# Shaping a minibinder for a ferric siderophore reductase domain protein

The starting design is a helical minibinder of 63 residues. Its target is a ferric siderophore reductase C-terminal domain-containing protein from Actinomycetes.

Starting binder: MTLKPLLSPEAIEILKKELPNFTEEEIRQLVRDYYAFASHFPGWPRDPKAAIEFIIEIMEKLK

Target: MTDGTSPVWTPLPHGPRWQLTEGDPPASEAGRWLAADRLADPAGEELSTLLERERTSSGHRTGHATALTLMAVYAGWVTAAAVLHWALYDEVPDLRSGNVLVRPAAHGIGGVRVRRARLLVPRAGEDSVRLLHRTVLDGHLLPIADALHRRTRAGARQLSGGIAHGCATALCAYGAEVDLLAARWRQFVDTAPGGLAALGEVARVRRAPDGPERLVYLRNTCCLYYTSAEAVRCASCCLTGREDRLRAYARPE

Predicted structure:
């Protein structure tokens, strides 16, 4: 841990705290961490570990439903920091999968570490959103989606839908700067590889008539979580009508 | 499940015991922040006890 005199990234003022810890985990915890770049191997033990934890936790009946749920959960928990730092500060932490370790949890990812804490710099002629795409999409999430597709036969479009869901969620859950974050989402998705623009939308809701707006994500693809033992639709689910999803998101906490 | 059960007196006492380096105010804010994010995903636990255990697991790594 740095002593707090010069963090590499601008600290997030609030919202979910994806503090990116630098360095290898302590030896006593090493077995609990997976190298994220190993997840791109469809036959790898690392991908098996995440799939088995999701299957055990949710009770999905099929491997492809397990993969669809896992993709959305993984994308959100692992890349939220990079998406938020980019959206708020135009910074891109190096979250390429070769620089990332993840710790599985029963319901997602319980920790994210970077081997080296650094900000990536755009090349000449490259804007920050292209750098973010190369970092978190091409350099991390898209190869994992391909591995899940090959491993489980989950549909490629549905897996990309999970990626879009995860990337949007950090912006939606932040809870402030709504106009800025809606605009940054459009910048992110409009030129993203993987066709993400068509896979869902960010919408606005209010919990009270005079209250602040908040951002929510509405999927155009299904994560198949309703096939789990819990048998409920996720809040973003495309099988639920648009107005019903908006009402659910608008309910008081 | 809503946020309310996660802020009950019982939930807060469990969280204070398991996260002794956090003040009660910090715990309440962490629970709100975590819920705002996690409730967007499938697989968020509907059982308050399971959700508290998951929050503890996540929060122990943020110390």
């Amino acid at each position: 841990m740095t002593d707090g005199t010069s963090p590499v990234w601008t600290p997030l003022p609030h919202g979910p705290r994806w503090q990116l810890t630098e360095g290898d985990p302590p030896a006593s915890e090493a077995g609990r961490w997976l190298a994220a770049d190993r997840l791109a191997d469809p036959a790898g033990e690392e991908l098996s570990t995440l799939l088995e934890r999701e299957r055990t936790s949710s009770g999905h009946r099929t491997g492809h439903a397990t993969a669809l749920t896992l993709m959305a959960v993984y994308a959100g928990w692992v890349t939220a920091a990079a998406v938020l730092h980019w959206a708020l500060y135009d910074e891109v932490p190096d979250l390429r999968s070769g620089n990332v370790l993840v710790r599985p949890a029963a319901h997602g990812i319980g920790g994210v570490r970077v081997r080296r804490a650094r900000l990536l710099v755009p090349r000449a002629g490259e804007d920050s959103v292209r750098l973010l795409h190369r970092t978190v999409l091409d350099g991390h999430l898209l190869p994992i989606a391909d591995a899940l597709h090959r491993r489980t036969r989950a549909g490629a479009r549905q897996l990309s839908g999970g990626i879009a869901h995860g990337c949007a969620t950090a912006l939606c859950a932040y809870g402030a700067e709504v106009d800025l974050l809606a605009a940054r989402w459009r910048q992110f998705v409009d030129t993203a590889p993987g066709g993400l623009a068509a896979l869902g939308e960010v919408a606005r809701v209010r919990r009270a008539p005079d209250g602040p707006e908040r951002l929510v994500y509405l999927r155009n693809t299904c994560c198949l979580y309703y096939t789990s033992a819990e048998a409920v639709r996720c809040a973003s689910c495309c099988l639920t009508g648009r107005e019903d999803r908006l009402r659910a998101y608008a309910r008081p906490e | 499940m809503t946020l309310k059960p996660l802020l009950s007196p019982e939930a807060i006492e469990i969280l204070k015991k398991e996260l002794p380096n956090f003040t009660e105010e910090e715990i309440r804010q962490l629970v709100r922040d975590y819920y705002a994010f996690a409730s967007h995903f499938p697989g968020w636990p509907r059982d308050p006890k399971a959700a508290i255990e998951f929050i503890i697991e996540i929060m122990e790594k943020l110390k």

The binder's helix 3 sets F37 among target W18, W77, T169 and A173. In the following loop, binder F41 lies against target A72, V73 and G76, while binder R46 pairs with target E230. Helix 4 rests near target R103, A105 and H107.

All structures and outcomes here are computed predictions, and none comes from a binding measurement. Each candidate is compared with the baseline, the best design so far. Residues belong to the binder unless marked as the target's.

## Helix 3 and the loop beyond it

What happens with Y to I at position 34 and F to N at position 37, both in helix 3?

Result: Predicted affinity falls sharply. In the baseline, both rings touch target W77, with F37 in a largely hydrophobic pocket. The candidate cannot be placed reliably on the target. A small polar asparagine plausibly suits that pocket poorly, but this pair does not separate the two changes.

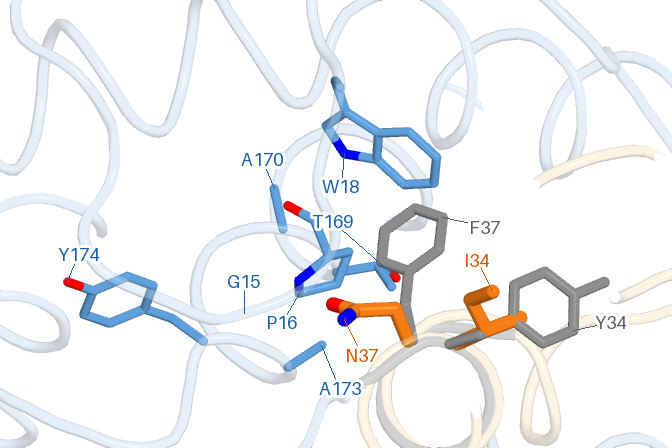
Y to I at position 34 and F to N at position 37, laid onto the baseline's pose, with old side chains gray, new ones orange and target residues, including W18, T169 and A173, blue. Throughout, dashed lines are the polar contacts of just the one model drawn; the text follows the consensus of the predictions, so the two can differ.

How does H to Q at position 40, late in helix 3, fare?

Result: The change is predicted to strengthen binding and enters the baseline. Like histidine, glutamine touches target T169 and has a backbone hydrogen bond with target H165. The benefit may lie nearby, where D33 gains hydrogen bonds with target G15 and R17, and L30 meets target P16.

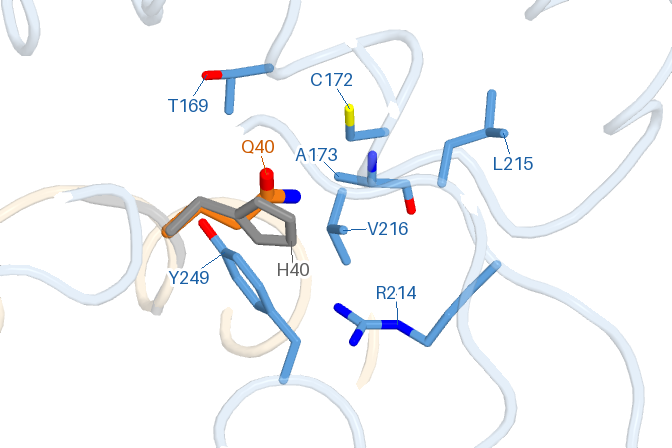
H to Q at position 40, with target T169, C172 and A173.

What does P to R at position 45 do in the loop?

Result: Predicted affinity falls. Proline rests against target H107, whereas arginine finds no lasting partner, and F54 loses contact with target A105 and H107. The rigid proline may help hold this region in place.

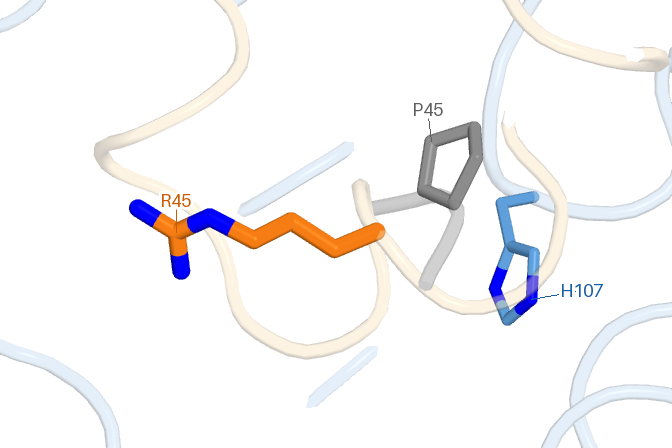
P to R at position 45, beside target H107.

What about P to L at position 42, in the same loop?

Result: This is predicted to weaken binding. Leucine keeps proline's contacts with target Y225 and C234 but loses target T69 and C223, suggesting that the compact ring fits better than a branched chain.

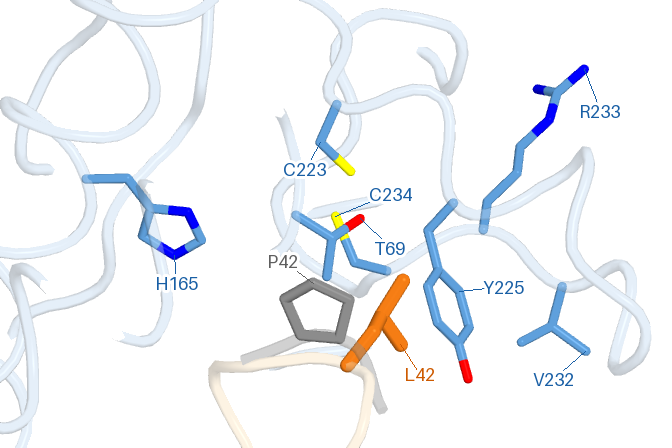
P to L at position 42, among target T69, C223, Y225 and C234.

What follows from L to F at position 3 together with G to I at position 43?

Result: Predicted affinity falls steeply. Beforehand, L3 in helix 1 touches target E253, and G43 in the loop only grazes target S58, H107 and Y225. Afterwards, no dependable bound arrangement emerges. Isoleucine might crowd the loop or restrict its backbone, though either change could be responsible.

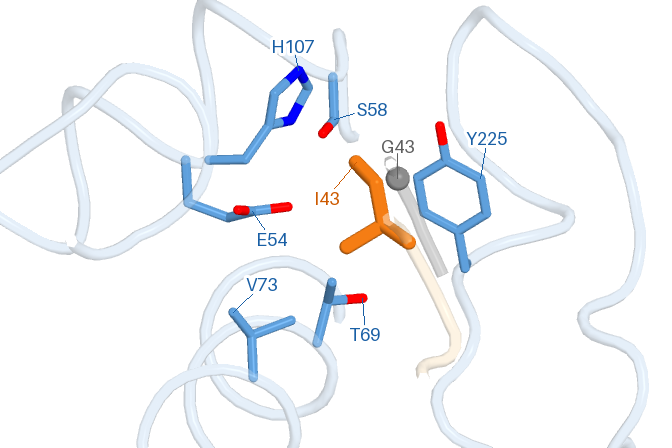
G to I at position 43, near target S58, H107 and Y225.

How do F to L at position 37 and P to I at position 42 act together?

Result: The pair is predicted to weaken binding. The binder shifts, and L37 touches target P16 and W18 in place of the pocket around target W77, A80 and T169. I42 gains target V232 but loses target T69 and C223. Hydrophobic character alone seems insufficient to preserve the fit.

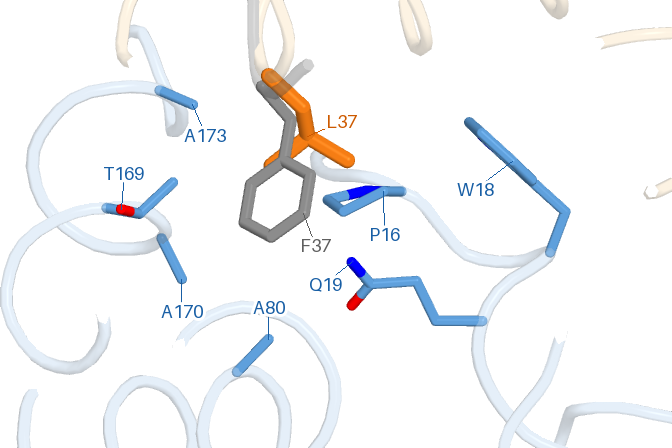
F to L at position 37, with target P16, W18, A80 and T169.

## The contact faces of helices 3 and 4

What comes of F to W at position 37 with K to T at position 61?

Result: Predicted affinity rises, and both changes carry forward. Tryptophan keeps an aromatic ring in the pocket, reaches target P16 and W18, and adds a hydrogen bond to target T169. In helix 4, threonine replaces a positive charge near target R103 with hydrogen bonds to target R103 and T21. Either could help, and their shares are unknown.

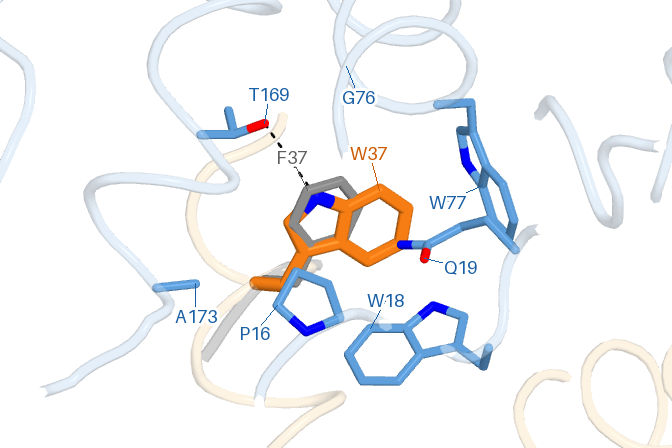
F to W at position 37, among target P16, W18, W77 and T169.

Does M to V at position 59, in helix 4, make a difference?

Result: It is predicted to weaken binding. Methionine only brushes target W18, and valine has no persistent contact. With L30 and E57 gaining contacts elsewhere, the interface offers no clear explanation.

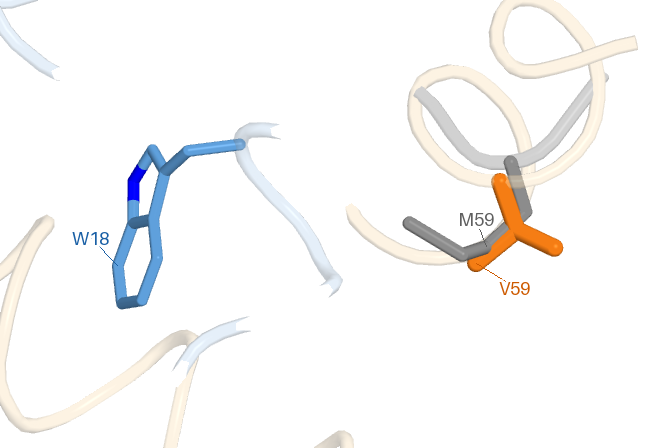
M to V at position 59, near target W18.

What is the effect of Q to L at position 40?

Result: Predicted affinity falls. Leucine adds packing against target C172, A173 and Y249, but the hydrogen bond to the backbone of target T169 disappears. So do W37's hydrogen bond to that residue and E57's salt bridge with target R103. The extra packing apparently fails to repay these polar losses.

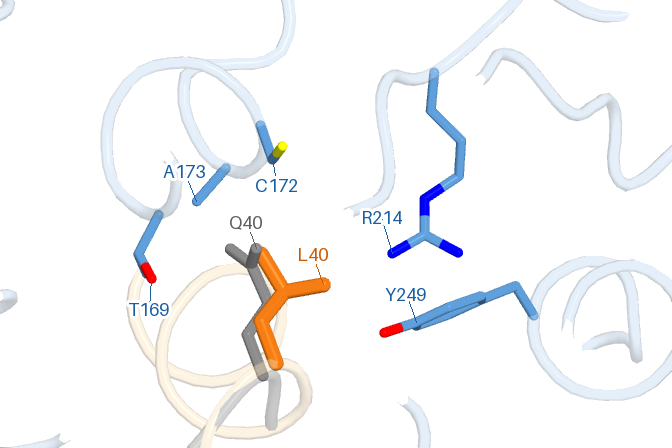
Q to L at position 40, with target T169, C172, A173 and Y249.

How does helix 4 respond to F to L at position 54?

Result: The change is predicted to weaken binding. Phenylalanine lies against target A105 and H107, which leucine scarcely reaches. The longer, flat ring probably spans this gap better.

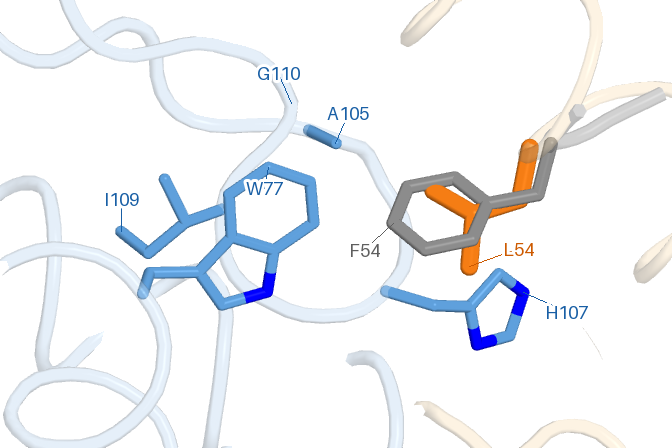
F to L at position 54, near target W77, A105 and H107.

What happens when Y to I at position 34 is made alone?

Result: Predicted affinity rises greatly, and this candidate becomes the baseline. Tyrosine only skims target W18, while isoleucine settles against it. L30 also reaches target W18, and W37 gains target A80, although some contacts elsewhere are lost. Closer hydrophobic packing is a likely reason. This points to asparagine as the problem in the first candidate, though the surrounding sequence now differs.

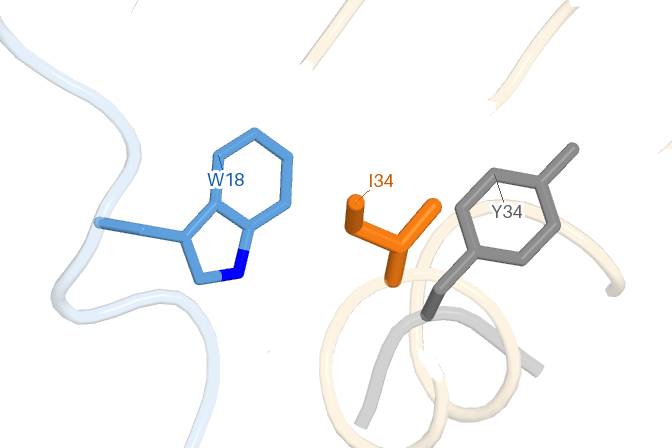
Y to I at position 34, beside target W18.

## The central pocket and its flanks

What do F to P at position 41 and F to H at position 54 bring?

Result: Together they are predicted to weaken binding greatly. P41 retains target V73 and T169 but loses target A72 and G76. H54 gains a hydrogen bond to the backbone of target H107 but loses target A105. L30, D33 and I34 all lose target W18, suggesting a disturbance that spreads beyond either site.

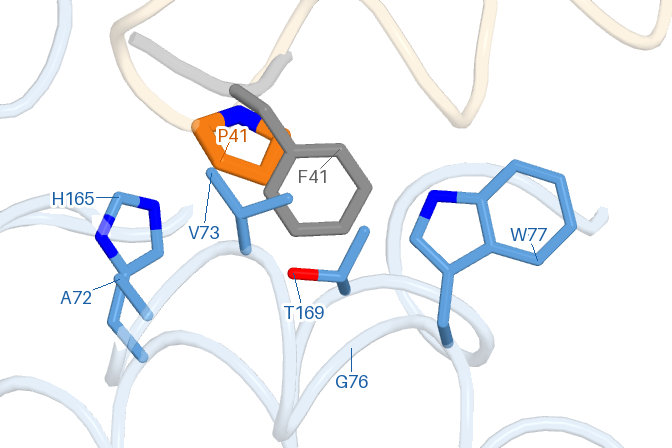
F to P at position 41, among target A72, V73, G76 and T169.

How does R to I at position 46 combine with E to R at position 57?

Result: There is a large fall in predicted affinity. I46 touches target E230 and V232 and makes a backbone hydrogen bond, but cannot keep the salt bridge with target E230. R57 loses glutamate's contacts with target A105 and A106 and puts a positive charge near target R103. Poorer charge matching at either site may contribute.

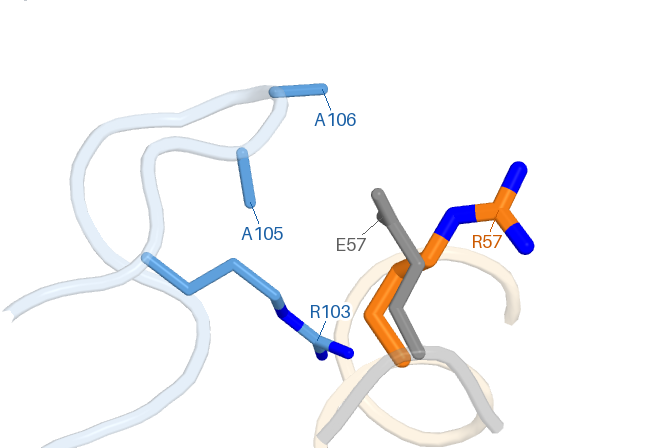
E to R at position 57, with target R103, A105 and A106.

What does W to S at position 37 do?

Result: Predicted affinity falls sharply. Tryptophan spans the pocket from target P16 and W18 to target W77, A80 and A173, and hydrogen bonds to target T169. Serine touches only target W18, presumably leaving much of the pocket empty.

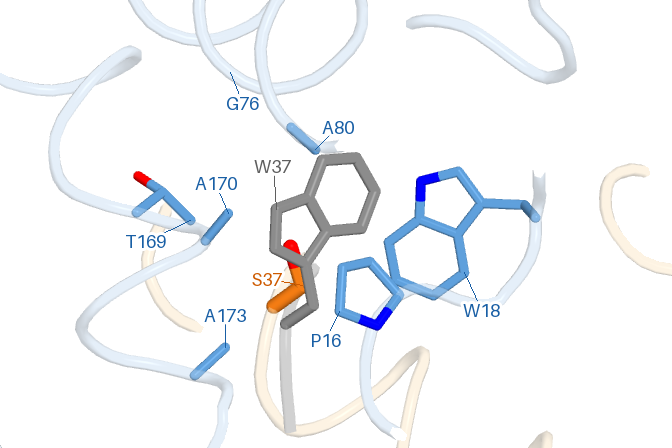
W to S at position 37, among target W18, A80, T169 and A173.

How does F to M at position 41 compare?

Result: Methionine is predicted to weaken binding. It keeps target V73, G76 and T169 but loses target A72, and L30, D33 and I34 again lose target W18. A rigid ring may seat the binder better than a flexible chain.

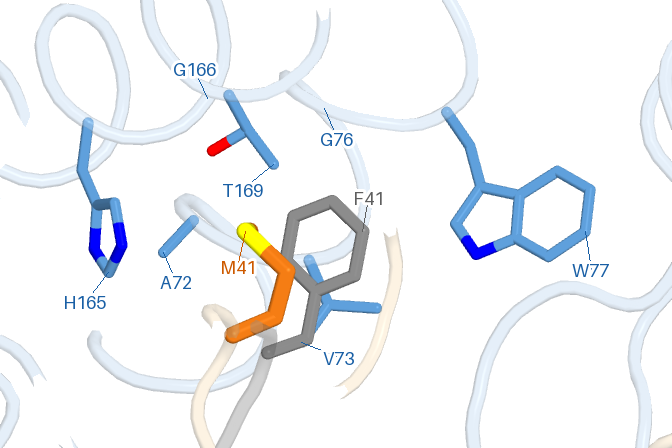
F to M at position 41, with target A72, V73, G76 and T169.

## The interface as a whole

The best design carries Y to I at position 34, F to W at position 37, H to Q at position 40 and K to T at position 61. Its predicted affinity is far above that of the start, and its interface is modelled with confidence.

Final binder: MTLKPLLSPEAIEILKKELPNFTEEEIRQLVRDIYAWASQFPGWPRDPKAAIEFIIEIMETLK

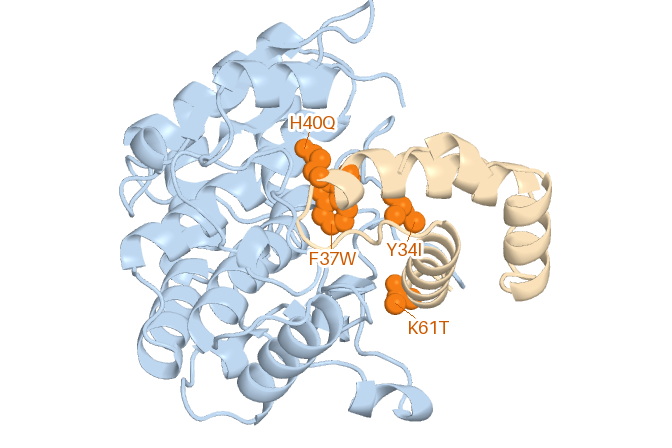
The whole final complex, with the target pale blue, the binder pale orange and side chains that differ from the start as orange spheres.

In helix 3, the predictions favor a large aromatic residue at position 37 to fill the pocket lined by target W18, W77 and T169. Alongside tryptophan there, they favor isoleucine at 34 against target W18 and glutamine at 40 for hydrogen bonding to target T169. The loop does best with phenylalanine at 41 and prolines at 42 and 45, and helix 4 with phenylalanine at 54 and, for unclear reasons, methionine at 59.

Paired changes give less certain support for glycine at 43, arginine at 46 opposite target E230, and glutamate at 57 and threonine at 61 near target R103. On these predictions, avoid shrinking the aromatic residues at 37, 41 and 54, replacing the loop prolines, trading polar partnerships for extra packing, or placing positive charge beside target R103.